The target was a sulfotransferase from Gammaproteobacteria, possibly a single domain of the full protein.

Target sequence: MNQFFIVGAQRSSTTWLYQMLQQHPQITMAQPIKPEPKYFLTQTFDSKKEHYEQKYFGNINSNISACGEKSTTYIESELAAQRIVAMYPNAKIIMLLRNPAERAISNYHFSVNNGLECRTMKEAILNTLPAPKLDIELSTDPFNYLGRGLYDNYIKLYQQYFSNDNILILCKELITTDLNQLQMTYEFLDVDKCFVPESFEKLENASTQKIEIPSVVSEYLNDYYFKTVNTVGNYCDVSCWSD

The binder was a 77-residue minibinder that started as: MRRRRPDEDDDDYFDFDMELSELFPELAEEVKAFLEREGSGDLKNEARAALQLVEDHPDLDIDDAVFVVNYVVAMYF

A model of the two together, with the target as the first chain:
Amino acid sequence: MNQFFIVGAQRSSTTWLYQMLQQHPQITMAQPIKPEPKYFLTQTFDSKKEHYEQKYFGNINSNISACGEKSTTYIESELAAQRIVAMYPNAKIIMLLRNPAERAISNYHFSVNNGLECRTMKEAILNTLPAPKLDIELSTDPFNYLGRGLYDNYIKLYQQYFSNDNILILCKELITTDLNQLQMTYEFLDVDKCFVPESFEKLENASTQKIEIPSVVSEYLNDYYFKTVNTVGNYCDVSCWSD
Amino acid sequence: MRRRRPDEDDDDYFDFDMELSELFPELAEEVKAFLEREGSGDLKNEARAALQLVEDHPDLDIDDAVFVVNYVVAMYF
């Protein structure tokens, strides 16, 4: 039985990946998909493997060979990595990564659209005006648009705890349009790689028009993520990020 | 019923006709009570409901709290 974790990134179509993996007859995913389990970050974390497995997987059919959880806050957390490797020394880690500039912009729009963000994109991304003050402590900062895209930091963090053979780094823009990338993910999980999901839907850009953004924002993001993109390029094809 | 069209790059948005776990019904009742008292249809109140949910349930992140609020608005308001 292989245990795996989709640890992130936020705003990178991990919900789509969850659904494509859940369709595989040899894979079962922790439920519910929302709210995310975040078991390895909870204040009431229980290190008993049996309690975690019973809570999220229950009775597993004999044809299941891989069990997985999706919690996109794990990618940023050394505590989550430490707790995962302590419970599952051979855990398989999946990082689904998106063009980090586009991830930052998507994250900004999420906060605006849900009433959390009142600054303009320029003020928020270039940090020329301080983030809104919240009266409560949050487990993740809803205004950390830039820092949550520093994938090279997260890859290095997980490499401290997991062998490279157990870390799979995926490009969202490739896997959502290329069945071969999805089948390589099945192979990584040691399940039938030739499986084709019945409802495989290429996740096409519903908006082929990019939202026009100020050139100062796009230039800033390109400079900010230059090192990140180069480093991730050592692990997967990121040529689609160079627009 | 959907409040808005799913964003294809939105990890925190999901089709609301999926069955939700028992872990979710209690959160939904808390948000419903908040919005019945404060008023739905105002993003300021909906953001406040999400923040209150995280304060009462520190293991939730804000993205999951926003998901619960959006679910409650779609289902009950």

The site on the target consisted mostly of loops. It included a polar stretch from Gln10 to Thr15, a segment from Gln31 to Lys38 mixing prolines with charged residues, a helical face bearing Phe110 and Asn114, and a hydrophobic patch of Leu134, Ile136 and Leu138. At the start, the binder's acidic loop, Asp9 to Asp12, lay along the polar stretch. Its second helix covered the hydrophobic patch, and its third ran between the target's Pro35 and Phe110.

All structures and binding effects described here were predicted by computation, not measured in a laboratory. Each step made one or more swaps in the incumbent, the best design up to that point, and was compared with it.

The first step swapped Asp10 to Glu in the acidic loop, and the predicted effect was that binding got neither stronger nor weaker. Asp10 had rested against the target's Arg11 in a salt bridge, whereas the longer glutamate only grazed Ser13 and Leu203. That salt bridge therefore seemed dispensable in this design. The starting sequence remained the incumbent.

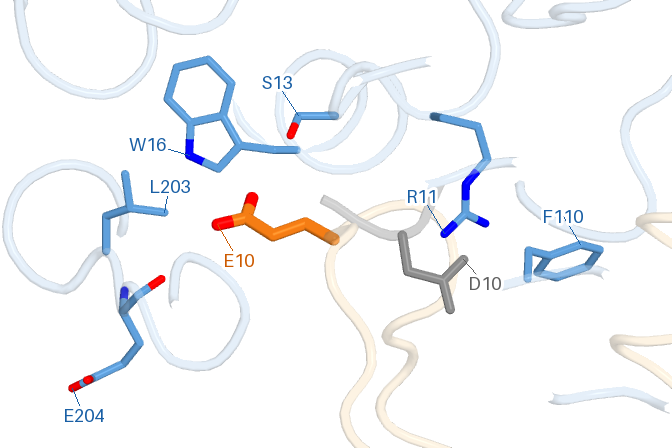
Asp10 to Glu, with the old side chain in gray, the new one in orange, and target residues including Arg11, Ser13 and Leu203 in blue. In every panel, a dashed line is a polar contact in that particular model; some don't hold up in repeat predictions, and the text doesn't count them.

Next door, Asp9 to Glu was predicted to be binding-neutral. Glutamate preserved the salt bridge with the target's Arg98 but gave up aspartate's packing against that residue and its hydrogen bond to Ser106. The precise fit of the shorter acid apparently mattered little, and the swap was not kept.

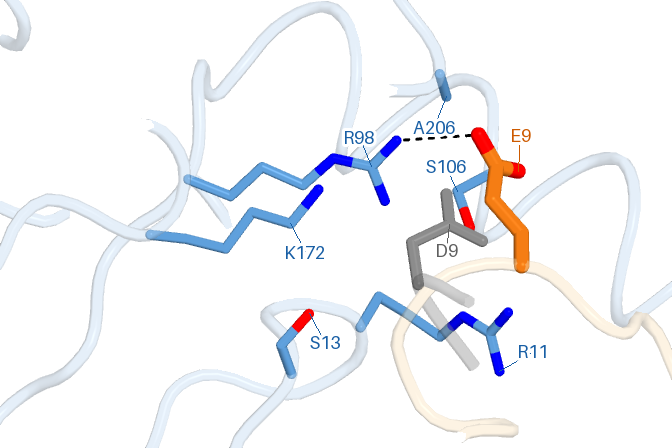
Asp9 to Glu, shown with the target's Arg11, Ser13, Arg98 and Ser106.

With Ile62 to Tyr, in the third helix, modelled binding held. Isoleucine had sat against the target's Leu138 and Pro142, while the aromatic ring reached Leu116 and Pro142. Trading one hydrophobic neighbor for another may explain the even result. The incumbent stood.

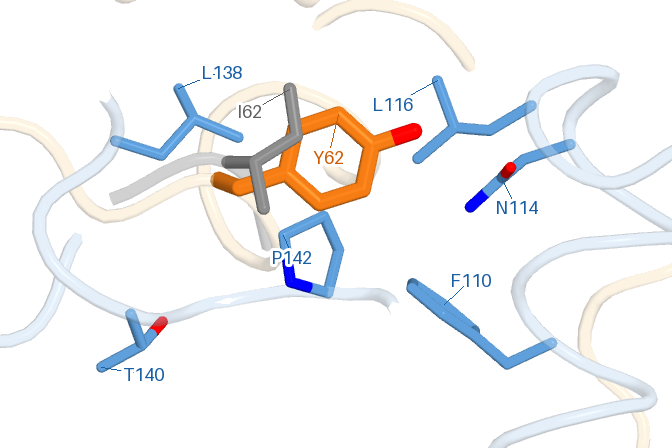
Ile62 to Tyr among the target's Leu116, Leu138 and Pro142.

For Ser21 to Ala together with Asp61 to Met, both in binder loops, the predicted verdict was strongly unfavorable. Ser21 had touched the target's Pro32, and Asp61 had formed a salt bridge with Lys38 while lying near the like-charged Glu36. The variant could not be placed reliably on the target. Removing the charge beside Lys38 was a plausible cause, but neither swap was tested alone.

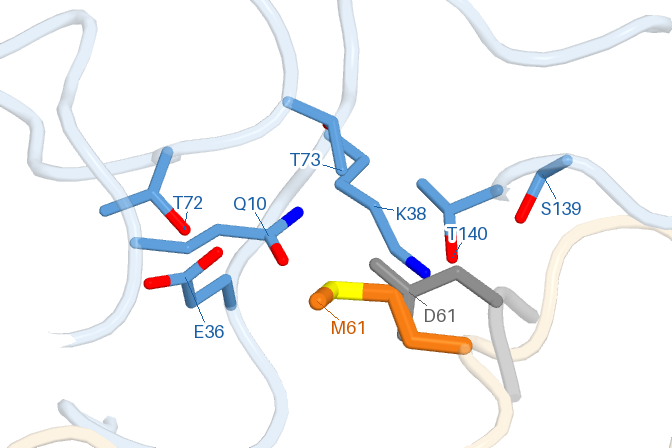
Asp61 to Met, with the target's Glu36, Lys38 and Thr73.

The effect of Asp64 to Asn with Asn70 to Gly, both in the third helix, was predicted to be much weaker binding. Asp64 had lain against the target's Pro35, hydrogen-bonded to the Glu36 backbone and paired with Lys38. Asn70 had hydrogen-bonded to the target's Asn114. No trustworthy pose emerged. An amide cannot form a salt bridge, and glycine both lacks a side chain and tends to loosen helices, so either swap could have been responsible.

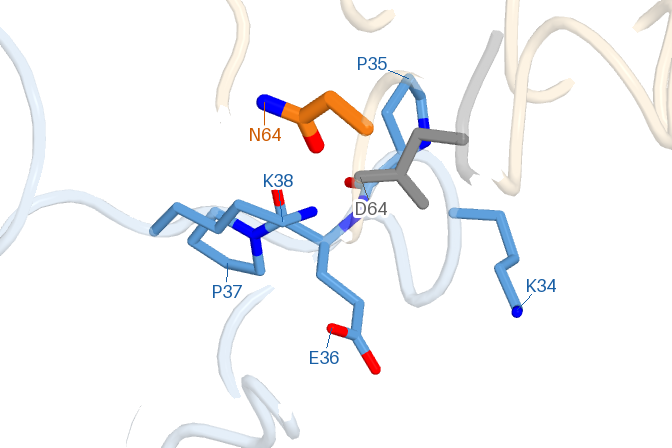
Asp64 to Asn, laid onto the earlier design's pose near the target's Pro35, Glu36 and Lys38.

Leu51 to Met, in the second helix, combined with Asn70 to Ser was a large predicted loss for binding. Leu51 had nestled against the target's Leu134 and Ile136, and the variant's placement was again uncertain. Methionine is more flexible than leucine, and serine may have been too short to reach the target's Asn114. Both variants that replaced Asn70 fared badly, although each carried another swap.

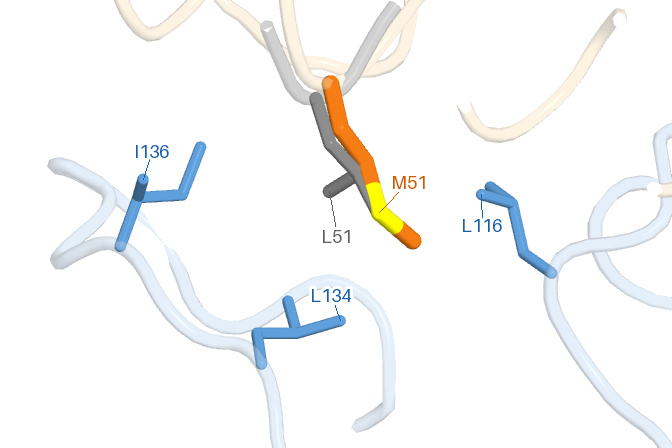
Leu51 to Met beside the target's Leu116, Leu134 and Ile136.

When Asp9 to Leu was paired with Asp64 to Glu, modelled binding improved. Leu9 abandoned the target's Arg98 and Ser106, and its backbone hydrogen-bonded to Ser13. Glu64 retained aspartate's contacts with Pro35, Glu36 and Lys38. The pose shifted, and the binder's Ser21 gained a backbone-to-backbone hydrogen bond with the target's Lys34, while the binder's Phe14 and Phe24 drew away from Thr15 and Pro35, respectively. The longer acid may have allowed a better seating with its salt bridge intact, but the credit could not be divided. Both swaps entered the incumbent.

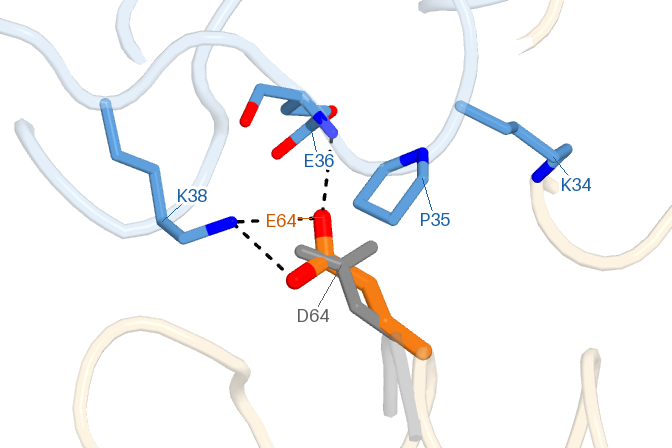
Asp64 to Glu, with the target's Lys34, Pro35, Glu36 and Lys38.

Looking at Val66 to Ile, in the third helix, the computed verdict was favorable. Both side chains lay against the target's Phe110 and Asn114, and isoleucine's extra carbon probably filled that space more snugly. Nearby, the binder's Ile62 picked up contact with the target's Leu138, while Leu51 lost contact with Leu116. This design became the incumbent.

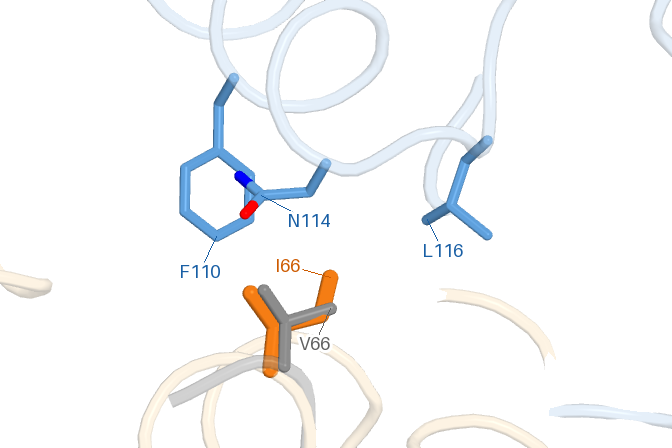
Val66 to Ile next to the target's Phe110, Asn114 and Leu116.

The effect of Phe67 to Met, one position along, was computed to be weaker binding. Methionine still touched the target's Lys34, but the pose moved, and the binder's Leu9 and Asp11 lost hydrogen bonds to the polar stretch. A rigid ring may have braced the lysine's aliphatic stem better than a flexible chain did. Phe67 was retained.

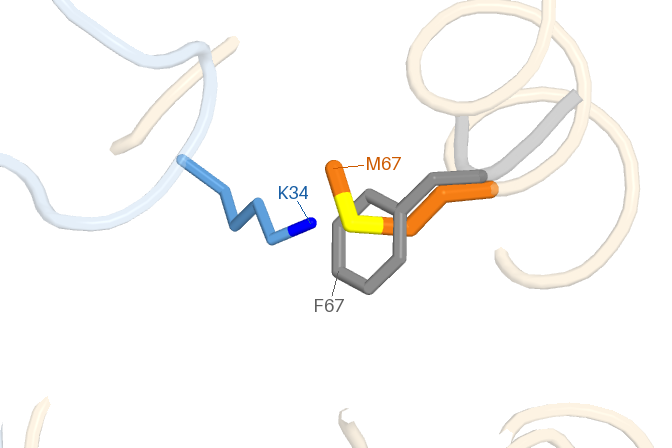
Phe67 to Met, shown with the target's Lys34.

Leu43 to Glu, in the second helix, was computed to be a large loss for binding. Leucine had only brushed the target's Val112 to Gly115, and glutamate brushed Asn113 and Asn114. Elsewhere, the binder's Glu19 and Ser21 lost contacts with the target's Gln31 to Ile33. Such light local contacts did not explain the size of the loss, though the new charge may have disturbed the binder's own packing.

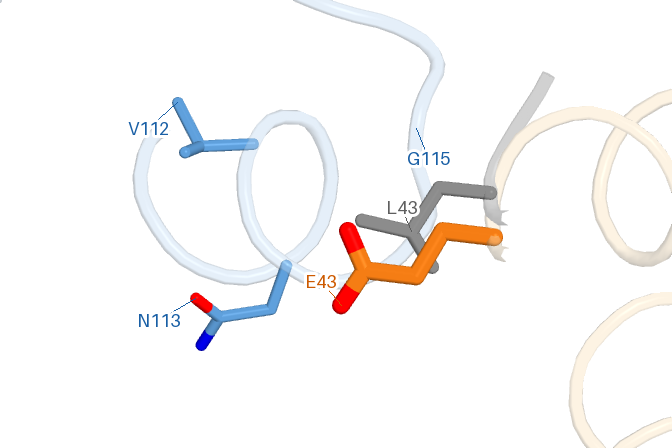
The binder's Leu43 to Glu, near the target's Val112, Asn113 and Gly115.

With Leu9 to Phe and Glu19 to Met, both in loop positions, predicted binding worsened. Phe9 kept the backbone hydrogen bond to the target's Ser13 and the contact that Leu9 now made with Leu203, and it added Trp16. Glu19 had rested on the target's Gln31 and bonded to Ile33 backbone to backbone, but Met19 held no stable contact. Ser21 also lost its bond to the target's Lys34. This pointed toward position 19 as the cause, without isolating it.

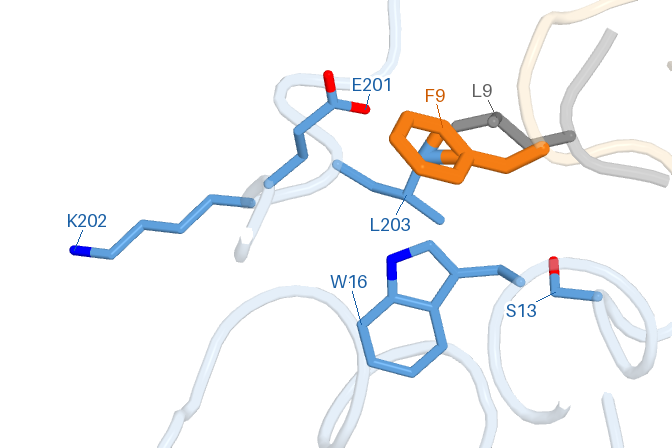
Leu9 to Phe among the target's Ser13, Trp16 and Leu203.

For Leu20 to Pro, in a loop, with Phe24 to Thr, in the first helix, the modelled verdict was unfavorable. Leu20 had skimmed the target's Pro32 and Lys34, whereas proline made no lasting contact. Residue 24 touched Pro35 only lightly in either form. The pose changed, and the binder's Leu9 left Ser13 and Leu203. Proline may have constrained a backbone flanked by hydrogen-bonding residues, or the lost ring may have supported the fold.

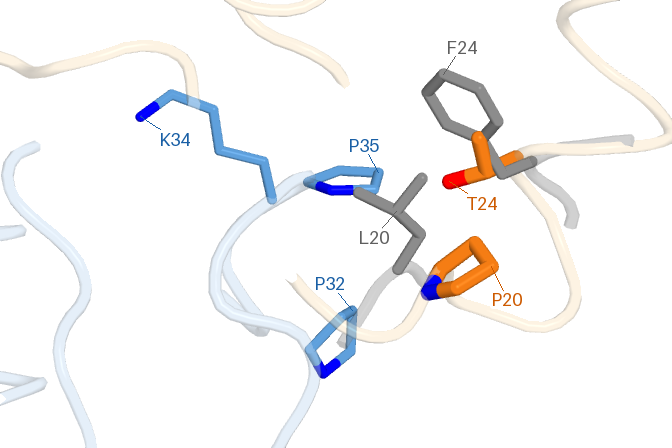
Leu20 to Pro and Phe24 to Thr, with the target's Pro32, Lys34 and Pro35.

The predicted effect of Phe14 to Met, just past the acidic loop, was that binding got weaker. Phe14 had no consistent target contact in the incumbent, and methionine merely grazed the target's Thr15 and Gln19. Even so, the pose shifted, and the binder's Leu9 and Asp11 lost contacts. The ring may have helped to shape the loop from within.

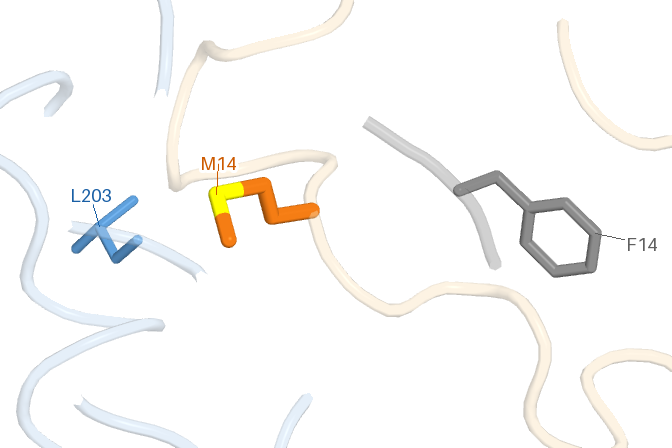
Phe14 to Met, with the old binder laid onto the new pose and the target's Leu203 drawn.

The neighboring swap, Tyr13 to Gln, was a large expected loss for binding. Tyrosine had made glancing contact with the target's Lys34, and glutamine did the same with Leu203. In the altered pose, the binder's Leu9 lost its hold and Asp11 lost its bond to the Arg11 backbone. The direct contacts were too slight to account for the result, again suggesting an aromatic residue that organized the loop.

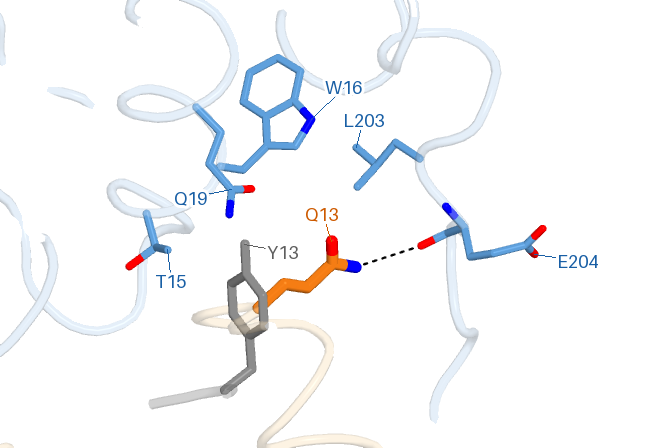
Tyr13 to Gln, shown with the target's Thr15, Trp16, Gln19 and Leu203.

With Asp11 to Asn, in the acidic loop, computed binding worsened. Asp11 had hydrogen-bonded to the backbone of the target's Arg11, Thr14 and Thr15, and to the Thr14 side chain. Asparagine bonded only to Ser13, and the binder's Asp12 lost its salt bridge with Arg11. A cluster of backbone NH groups suits an anion, which probably explained why a neutral amide of the same size was a poor substitute.

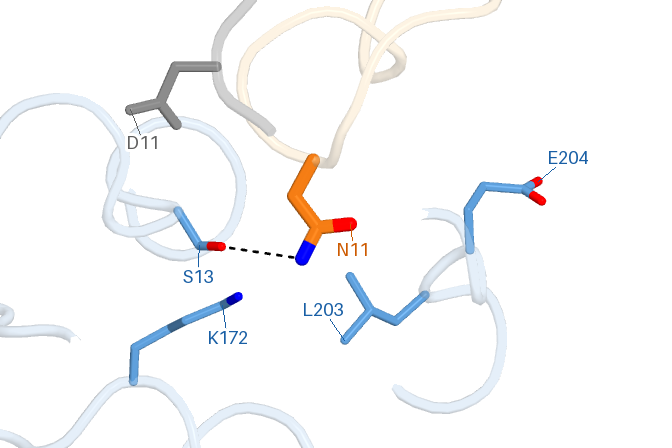
Asp11 to Asn, with the old binder laid onto the new pose near the target's Ser13 and Leu203.

Looking at Glu64 to Thr with Phe67 to Tyr, both in the third helix, the predicted verdict was strongly unfavorable. Threonine lost glutamate's contacts with the target's Pro35 and Glu36 and scarcely reached Lys38. Tyrosine did not maintain phenylalanine's contact with Lys34. The binder moved, and new contacts made by its residues 12 to 14 did not compensate. The result fitted a need for an acid at position 64, though the added hydroxyl at 67 could also have contributed.

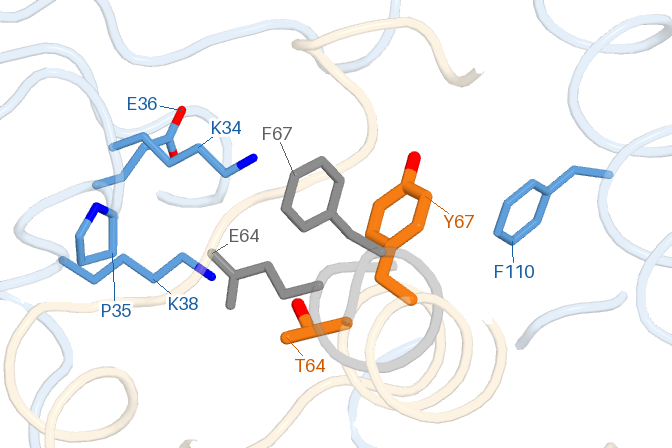
Glu64 to Thr and Phe67 to Tyr, with the target's Lys34, Pro35, Glu36 and Lys38.

The best design overall carried Asp9 to Leu, Asp64 to Glu and Val66 to Ile. It was predicted to bind far better than the start, with a confidently modelled interface.

Final sequence: MRRRRPDELDDDYFDFDMELSELFPELAEEVKAFLEREGSGDLKNEARAALQLVEDHPDLDIDEAIFVVNYVVAMYF

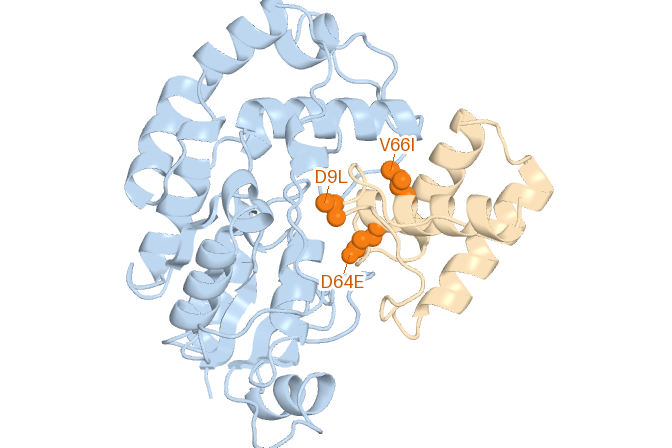
The whole final complex, with the target in pale blue, the binder in pale orange and the side chains that differ from the start as orange spheres.

The predictions favored a binder with acids at two anchor points: Asp11 against the target's backbone from Arg11 to Thr15, and Glu64 reaching Lys38 and the Glu36 backbone. Charge seemed less important at binder positions 9 and 10, and the best design placed Leu9 against the target's Leu203. The favored hydrophobic contacts were Ile66 on the target's Phe110 and Asn114, Phe67 along Lys34, and Leu51, Val54 and Ile62 on the patch around Ile136 and Leu138, with tyrosine tolerated at 62. The best design also kept Asn70 bonded to the target's Asn114, and the backbone of Glu19 and Ser21 paired with the target's Ile33 and Lys34.

The predictions argued against neutralizing the binder's Asp11, making Phe67 a flexible chain, putting an acid at position 43, or removing the rings of Tyr13 and Phe14, even though those last three positions had little direct contact. Evidence from paired swaps, and so less certain, also weighed against removing the acids at 61 and 64, shortening Asn70, or disturbing residues 19 to 21.